# Shaping an antibody against a YchJ family protein

The starting design is an antibody Fv that sits against a mostly helix-and-strand face of a YchJ family protein from an unclassified Lentimicrobium. The structures and the verdicts on binding here all come from computation, not from measurement.

Target sequence: MIEYCPCGNNKVYEECCKPFIDKKEYPDTAEELMRSRYTAFTLGKVDYIINTHIEKIRPVKERKKMQRWMNSIEWLGLSIVKTEAGQANDEIGMVEFRAIYIEDGYTEALHEQSNFEKIDGKWYYVSGTHLQNDKVYLKY

Starting design: VH: EVQLQQSGAELVKPGASVKLSCTASGFTFTFSSVHWVKQRPEQGLEWIGRISPYLGIARYDPKFQGKATITADTSSNSAYLQVSSLTSEDTAVYYCARRNPGDIDLDYWGQGTSVTVSS VL: DIQMTQTTSSLSASLGDRVTISCRASQDISNSLNWYQQKPDGTVKLLIYYANNLQSGVPSRFSGSGSGTDYSLTISNLEQEDVATYFCQQTQSYPKTFGGGTKLEIK

The predicted pose of the binder on its target:
């Protein structure tokens, strides 16, 4: 049982991302969705990841392969760089973040600007633009 | 049937660039890694690099940093290798190969694409 | 980088023979080693992964052995279809380097 939420919010998991992943609550902001998706990646919660994609990009036919891939990745941390819009009363939002993970025995870095849309009161992941990786991630 | 289909042979001039494609049929690349391997005439195999298509992150052998660029397009189920500033040493057959999540092997290989750099 | 050495570049044998192809790593690779077969037409197939595991669909006359820095591929009851070049590859660390290859011919 994990105690602190993997998303790095300095909150216990049960008070941070767990209510979203368990579908007891919905994220109010794009950042909350993004943090809950990161946490779901760390916990291997494949259905949460699939169902939080906007419908047209939802990888429903790839569930088993996605689960296997998610199980092969070890996430080491998340840092939010900035957000643009994505508040409770917005309809669109962007979250820029850095994440560190291990794949194939190597530490890798992901620096992405993720776009989100709110549809029928719920936030969804739409797309992401990768920014060039650099050595800044070495301190994690 | 699982297949990796690579683009056709290329005859290119020194100094140019070439972009090779690798398209999966019978499976999707999204959650596999795609590797590129170079084989010069009468030489062994050289690992160029790989990409994780869902995350879009590539890693290269240092010898190919700046020479090779690996990309993927999950919507077309394709991966690409661009080789820039071509010289005679880039004349080779280039293979793509996949690695399944959780495995450490390259279980399926494309047929290879021959690139000839001529003056 | 981890260097992979196949000191035998060419090997001749007769049908039915048992042949062994050697591969040595410049450092311990903890069984993170694959064997590939490249047919004369350029077709490449995975034979053995993690030093001694037979890939699905590969005949049982192929086997792998070794540990640490020294590894071998063994082909028992050599058949005409086994004419190929055999490559080892270490998968311990990037870059995932290959050996120079061993060309097997039937005499």
């Amino acid at each position: 049982m994990i105690e602190y939420c993997p998303c790095g919010n300095n909150k216990v998991y049960e008070e941070c991302c767990k209510p979203f992943i368990d579908k007891k609550e919905y994220p109010d902001t794009a950042e909350e969705l993004m943090r809950s998706r990161y946490t779901a990646f760390t916990l291997g919660k494949v259905d949460y990841i699939i169902n939080t994609h906007i419908e047209k990009i939802r990888p429903v036919k790839e569930r088993k392969k996605m689960q296997r891939w998610m199980n092969s990745i070890e996430w080491l941390g998340l840092s939010i760089v900035k957000t643009e819009a994505g508040q409770a009363n917005d309809e669109i939002g962007m979250v820029e973040f850095r994440a560190i993970y291990i794949e194939d025995g190597y530490t890798e870095a992901l620096h992405e600007q993720s776009n989100f849309e709110k549809i029928d009161g719920k936030w969804y992941y739409v797309s992401g633009t990768h920014l060039q990786n650099d050595k800044v991630y070495l301190k994690y | 049937e699982v297949q990796l289909q690579q683009s056709g042979a290329e005859l290119v001039k020194p100094g140019a660039s070439v972009k090779l494609s690798c398209t999966a049929s019978g499976f999707t690349f999204t959650f596999s890694s795609v590797h590129w391997v170079k084989q010069r005439p009468e030489q062994g195999l050289e690992w160029i690099g790989r990409i994780s298509p869902y995350l879009g992150i590539a890693r290269y052998d240092p010898k190919f940093q700046g020479k090779a660029t690996i990309t993927a397009d999950t919507s077309s189920n394709s991966a690409y290798l661009q080789v820039s500033s071509l010289t005679s040493e880039d004349t080779a057959v280039y293979y793509c190969a996949r690695r399944n999540p959780g495995d450490i092997d390259l279980d399926y290989w494309g047929q290879g694409t021959s690139v000839t750099v001529s003056s | 980088d981890i260097q992979m050495t196949q000191t035998t570049s060419s090997l001749s044998a007769s049908l039915g023979d048992r042949v062994t192809i050697s591969c040595r790593a410049s450092q311990d690779i903890s069984n993170s080693l694959n064997w590939y077969q490249q047919k004369p037409d350029g077709t490449v197939k995975l034979l053995i992964y993690y030093a001694n595991n037979l890939q699905s669909g590969v005949p049982s006359r192929f086997s792998g052995s070794g540990s640490g820095t020294d590894y071998s591929l063994t082909i028992s009851n050599l058949e005409q279809e086994d004419v190929a070049t055999y490559f080892c590859q270490q998968t311990q660390s990037y870059p995932k380097t290959f050996g120079g290859g061993t060309k097997l011919e039937i005499k």

Antibody residues carry H: for the heavy chain or L: for the light chain, and unprefixed residues are the target's. Numbering runs sequentially along each chain.

The heavy chain makes most of the contact. H:Phe31, H:Tyr54, H:Leu55 and H:Pro101 gather around the target's Trp69. Nearby, H:Arg50, H:Arg59 and H:Arg99 meet an acidic stretch formed by Glu103, Asp104 and Glu108, with L:Tyr94 alongside. Each new design is made from, and compared with, the best so far, called the baseline.

## CDR-H2 and the acidic stretch

Q: H:Arg50 forms salt bridges with Glu103, Asp104 and Glu108, while H:Tyr54 rests on Phe41, Met66 and Trp69 and hydrogen-bonds to His53. Is mutating H:arginine 50 to tyrosine and H:tyrosine 54 to phenylalanine neutral for binding?

A: No, it is predicted to be highly detrimental, and the baseline stays. The design has no reliable placement on the target. It gives up both a positive charge among carboxylates and a hydrogen-bonding hydroxyl, and either loss could be responsible.

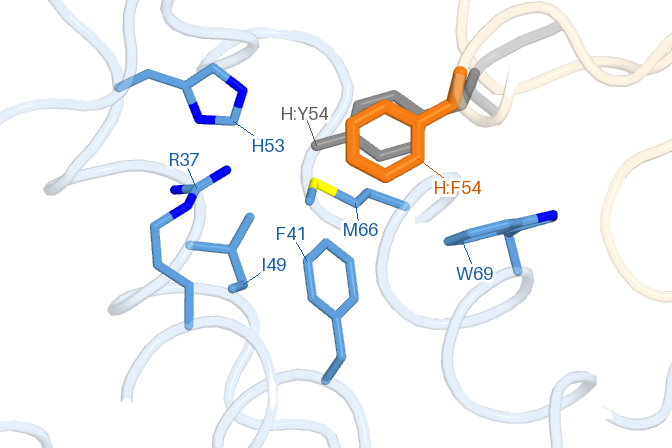
H:tyrosine 54 to phenylalanine near the target's Phe41, His53, Met66 and Trp69, with the old side chain gray, the new one orange and target residues blue. Only one of the repeated predictions is pictured each time, with dashes for its possible hydrogen bonds; only those that persist from model to model count as bonds in the text.

Q: H:Arg59 lies against Tyr106, hydrogen-bonds to the backbone of Thr107 and pairs with Glu108. Is there any binding penalty from H:arginine 59 to tyrosine?

A: Yes, a large predicted penalty, so the mutation is dropped. No convincing complex emerges. Tyrosine can pack against a ring, but it probably cannot replace a long, charged side chain that also reaches a backbone and a carboxylate.

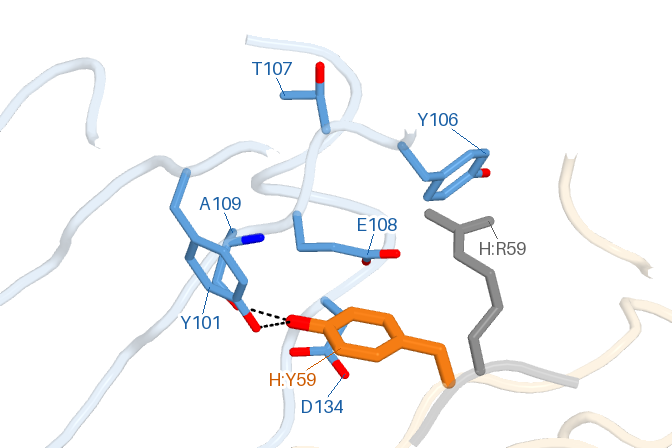
H:arginine 59 to tyrosine beside the target's Tyr106, Thr107 and Glu108.

## CDR-H1 between the helix and the acids

Q: H:Phe31 nestles among Pro59, Glu62, Lys65, Met66 and Trp69. Can a design with H:phenylalanine 31 to tryptophan out-bind the baseline?

A: No, it is predicted to fall short and is set aside. Its position on the target is uncertain, but a plausible reading is that phenylalanine already fills this space and the larger indole crowds it.

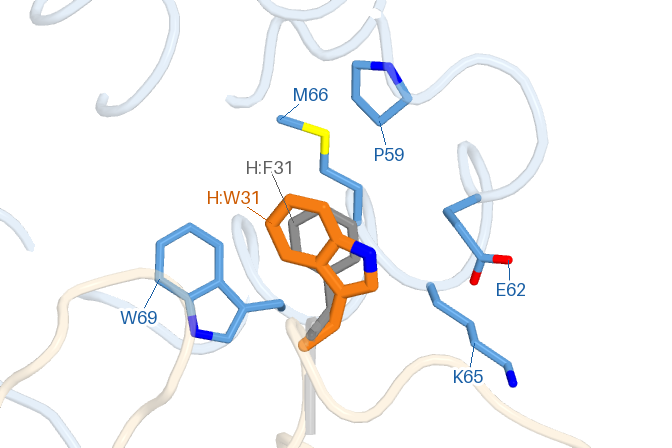
H:phenylalanine 31 to tryptophan among the target's Pro59, Glu62, Lys65, Met66 and Trp69.

Q: H:Ser33 makes no consistent contact with the target. What impact does H:serine 33 to glutamine have on binding strength?

A: Predicted binding strength increases greatly, and this becomes the baseline. H:Gln33 hydrogen-bonds to Glu103 and Asp104, and H:Thr28 now also touches Lys65. The longer side chain apparently carries its amide donor to carboxylates that serine cannot reach.

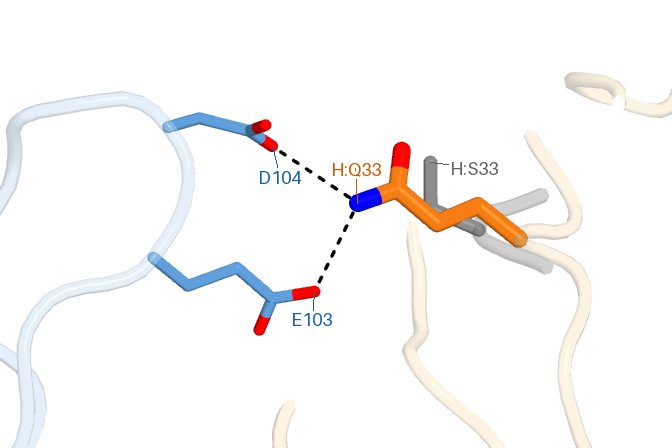
H:serine 33 to glutamine beside the target's Glu103 and Asp104.

## The CDR-H2 tip and the surrounding loops

Q: In this baseline, H:Tyr54 hydrogen-bonds to Arg37 and His53 and packs against Phe41, His53, Met66 and Trp69. H:Gly56 only grazes His130. Is a design with H:tyrosine 54 to lysine and H:glycine 56 to leucine a stronger binder?

A: No, it is predicted to be much weaker and is not kept. There is no trustworthy pose to inspect. Lysine would put a charge in a largely hydrophobic pocket near Arg37, and leucine may crowd the loop, but the two effects cannot be separated.

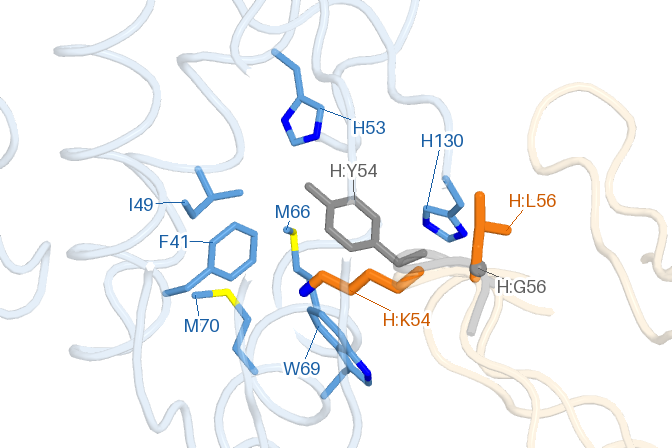
An overlay of H:tyrosine 54 to lysine and H:glycine 56 to leucine, with the target's Phe41, His53, Trp69 and His130.

Q: H:Gln33 hydrogen-bonds to Glu103 and Asp104. L:Tyr94 lies against Asp104 and Tyr106, bonding to the first and, through its backbone, to the second. Is H:glutamine 33 to tryptophan with L:tyrosine 94 to phenylalanine a neutral change?

A: No, the computed effect is strongly detrimental, so H:Gln33 and L:Tyr94 stay. The design finds no dependable binding position. Both mutations remove polar groups that engage Asp104, and tryptophan adds bulk, so either may contribute.

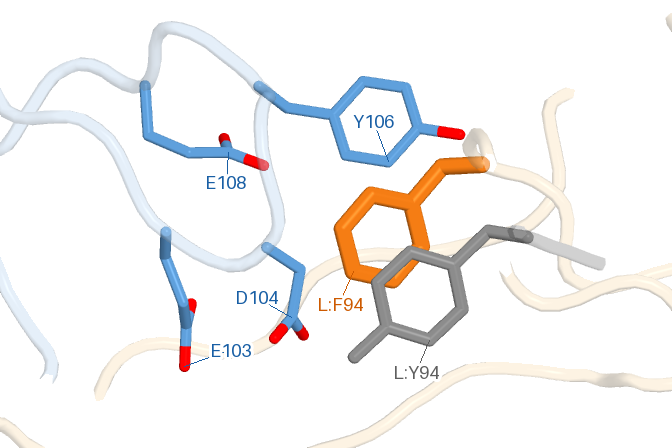
L:tyrosine 94 to phenylalanine near the target's Asp104 and Tyr106.

Q: H:Thr28 touches Glu62 and Lys65. Does H:threonine 28 to isoleucine carry a binding penalty?

A: Yes, a penalty is predicted, and the baseline is unchanged. H:Ile28 keeps the contact with Glu62 but loses Lys65, although H:Pro101 picks up Arg68. A larger, purely hydrophobic side chain seems a poor match for these charged neighbours.

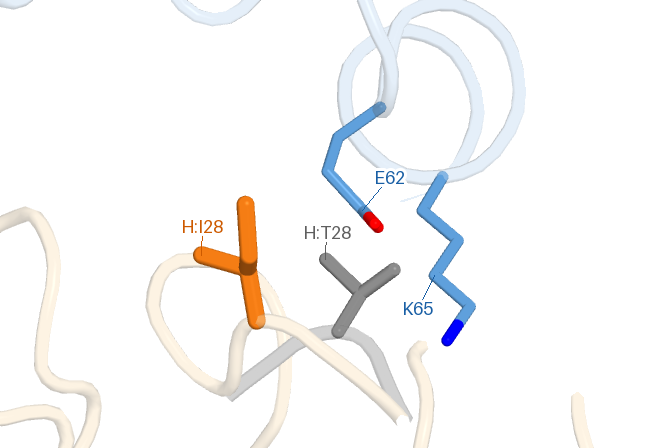
H:threonine 28 to isoleucine beside the target's Glu62 and Lys65.

Q: Next to H:Tyr54 in its pocket, H:Leu55 packs against Trp69, Trp75 and Tyr101, and its backbone hydrogen-bonds to His130. Can H:tyrosine 54 to aspartate with H:leucine 55 to phenylalanine out-bind the baseline?

A: No, it falls far short in the prediction and is discarded. The antibody adopts a different pose, in which both new residues touch His130 and neither reaches Trp69. The pair probably no longer fits the hydrophobic surface that holds this loop in place.

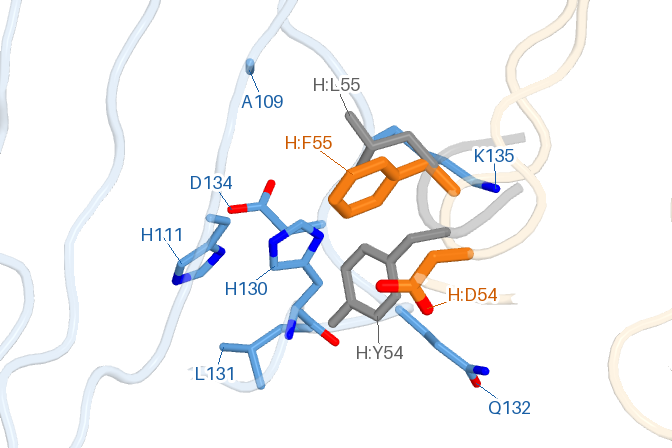
An overlay of H:tyrosine 54 to aspartate and H:leucine 55 to phenylalanine near the target's His130.

## Around Lys65 and Asp104

Q: H:Ser32 has no lasting contact with the target. How does H:serine 32 to aspartate affect binding strength?

A: Modelled binding strength increases, making this the new baseline. H:Asp32 packs against Lys65 and forms a salt bridge with it. H:Asn100 and H:Pro101 also engage that lysine, while H:Thr28 lets go. The new charge pair likely drives the gain, and may offset the positive H:Arg98, which now sits close to Lys65.

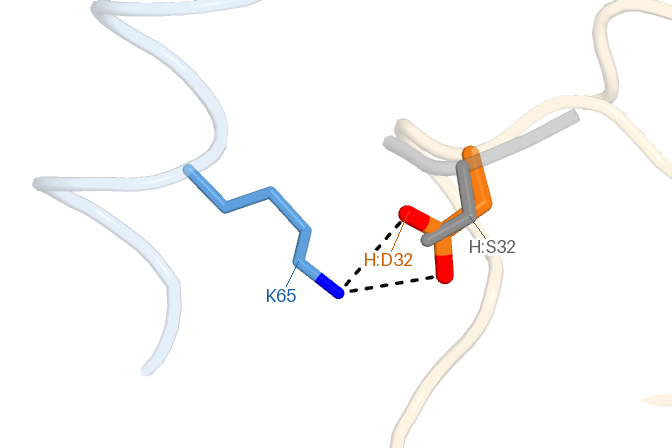
H:serine 32 to aspartate beside the target's Lys65.

Q: H:Asp32 pairs with Lys65, and H:Arg99 with Asp104. Does combining H:aspartate 32 to serine with H:arginine 99 to threonine give a stronger binder?

A: No, it is predicted to be far weaker, and both charged residues are retained. Neither replacement holds on to the target. H:Phe31 also loses Lys65, and H:Tyr54 loses its packing on His53 and Met66. The drop is larger than the earlier gain from H:Asp32, which suggests that H:Arg99 matters too, though it is never mutated alone.

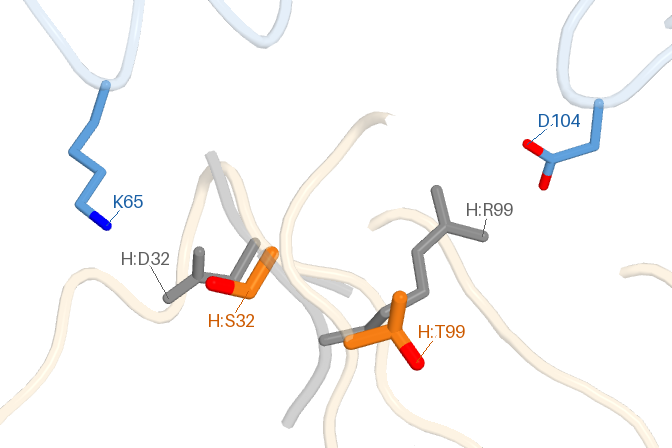
H:aspartate 32 to serine and H:arginine 99 to threonine, with the target's Lys65 and Asp104.

Q: L:Tyr94 hydrogen-bonds to Asp104 and rests against it and Tyr106. Is L:tyrosine 94 to histidine neutral for binding?

A: Yes, it is predicted to be about neutral, so tyrosine stays. L:His94 keeps the packing and hydrogen-bonds to Tyr106 and the backbone of Asp104. H:Arg50 trades Glu103 for Asp104, and H:Ile57 gains contact with Glu108. One polar ring seems able to stand in for another here.

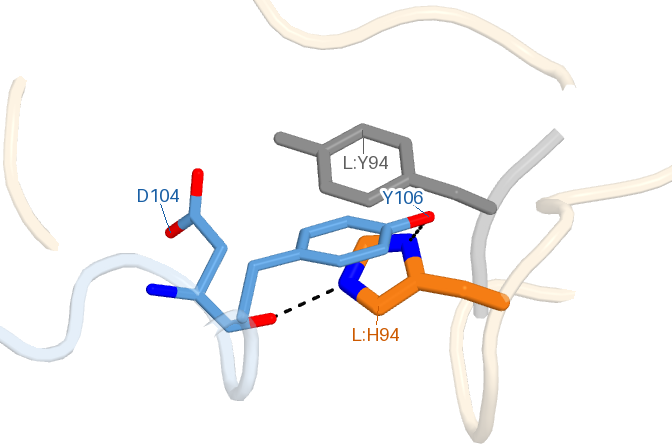
L:tyrosine 94 to histidine beside the target's Asp104 and Tyr106.

## The His130 side and the rim

Q: H:Gly56 sits just within reach of His130. Is there a binding penalty from H:glycine 56 to valine?

A: Yes, the model shows a penalty, and glycine remains. H:Val56 does pack against His130, but H:Tyr54 loses its bond to Arg37 and its packing on His53, and H:Ile57 loses Leu110. The added bulk probably displaces the loop, so the new contact costs more than it brings.

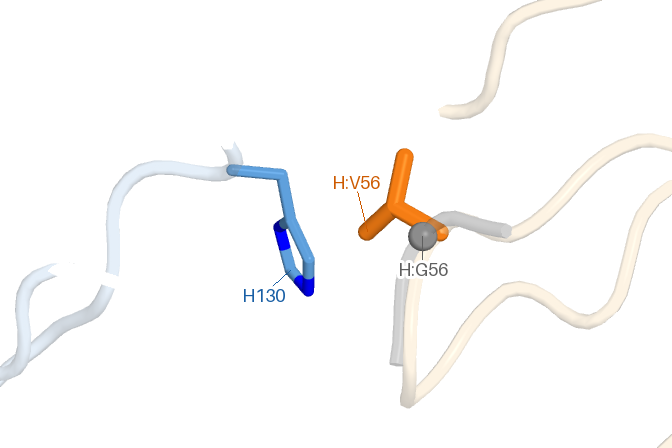
H:glycine 56 to valine beside the target's His130.

Q: In the current baseline, H:Thr28 hydrogen-bonds to Glu62, and H:Ile57 lies against Leu110 and His130. Can H:threonine 28 to serine with H:isoleucine 57 to valine out-bind it?

A: Yes, it is predicted to, and both mutations enter the baseline. H:Ser28 bonds to Lys65 through its backbone, while H:Asn100 loses its bond to that lysine. H:Val57 keeps Leu110 and His130 and adds Tyr101. Smaller side chains may let the loops settle closer, but neither mutation can be credited alone.

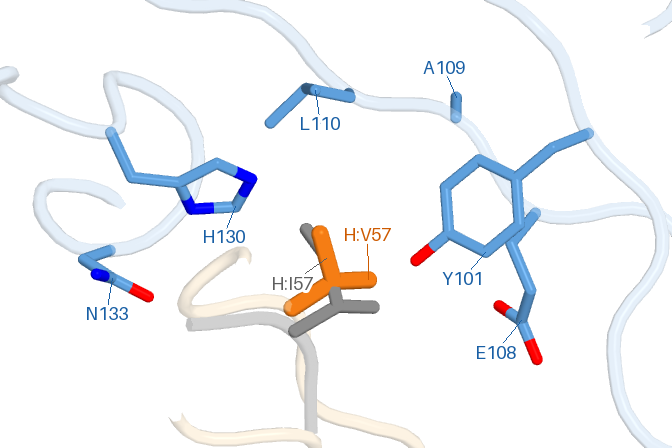
H:isoleucine 57 to valine among the target's Tyr101, Leu110 and His130.

Q: H:Gly102, in CDR-H3, only brushes Arg68. What impact does H:glycine 102 to leucine have on binding strength?

A: Predicted strength is essentially unaffected, and the mutation is not carried forward. H:Leu102 packs against Arg68, but a hydrophobic contact with a flexible, charged side chain may be worth little.

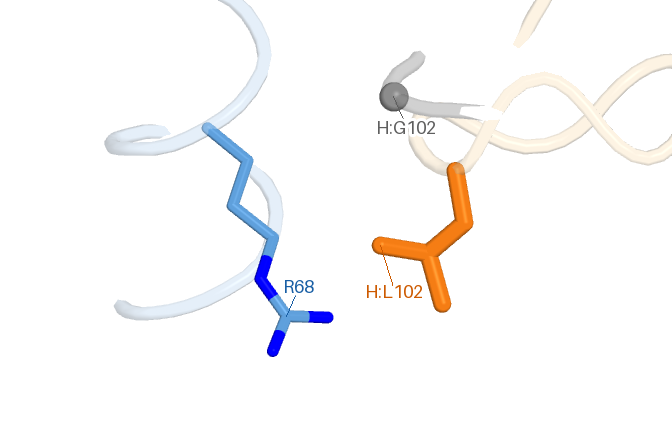
H:glycine 102 to leucine beside the target's Arg68.

Q: H:Phe29 makes no regular contact with the target. Is a design with H:phenylalanine 29 to leucine a stronger binder?

A: No, it is expected to bind about as well, and the baseline stands. H:Leu29 does not engage the target either, which probably explains the tie.

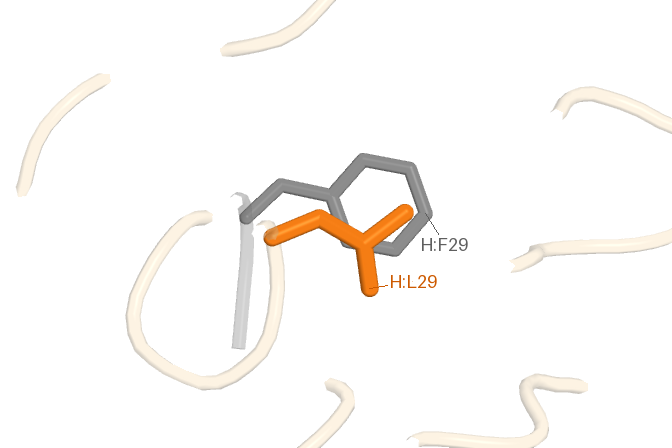
H:phenylalanine 29 to leucine, with no target residue close enough to be drawn.

## What this target wants

The best design combines H:threonine 28 to serine, H:serine 32 to aspartate, H:serine 33 to glutamine and H:isoleucine 57 to valine. It has a confidently modelled interface and is predicted to bind far better than the starting design.

Final design: VH: EVQLQQSGAELVKPGASVKLSCTASGFSFTFDQVHWVKQRPEQGLEWIGRISPYLGVARYDPKFQGKATITADTSSNSAYLQVSSLTSEDTAVYYCARRNPGDIDLDYWGQGTSVTVSS VL: DIQMTQTTSSLSASLGDRVTISCRASQDISNSLNWYQQKPDGTVKLLIYYANNLQSGVPSRFSGSGSGTDYSLTISNLEQEDVATYFCQQTQSYPKTFGGGTKLEIK

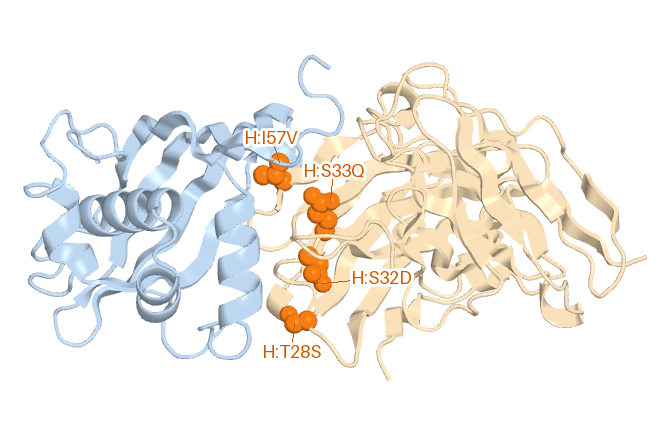
The whole final complex, with the target pale blue, the binder pale orange and the side chains that differ from the start as orange spheres.

Along the acidic stretch, the predictions favor positive charges and hydrogen-bond donors: H:Arg50, H:Arg59, H:Arg99 and especially the added H:Gln33, with tyrosine or histidine at L:94. Every design that removes one of those arginines fares much worse, although only H:Arg59 is tested alone. The target's Lys65 calls for the opposite charge, supplied by H:Asp32.

Around Trp69, the predictions favor keeping H:Phe31, H:Tyr54 and H:Leu55, with the caveat that the latter two are only mutated as part of pairs. Small side chains suit the edges: glycine at H:56, and serine at H:28 together with valine at H:57.

The changes to avoid are extra bulk at H:31 or H:56, a hydrophobic residue such as isoleucine at H:28, and probably a charge at H:54. The clearest predicted gains come from giving an idle position a side chain that complements a nearby charge on the target.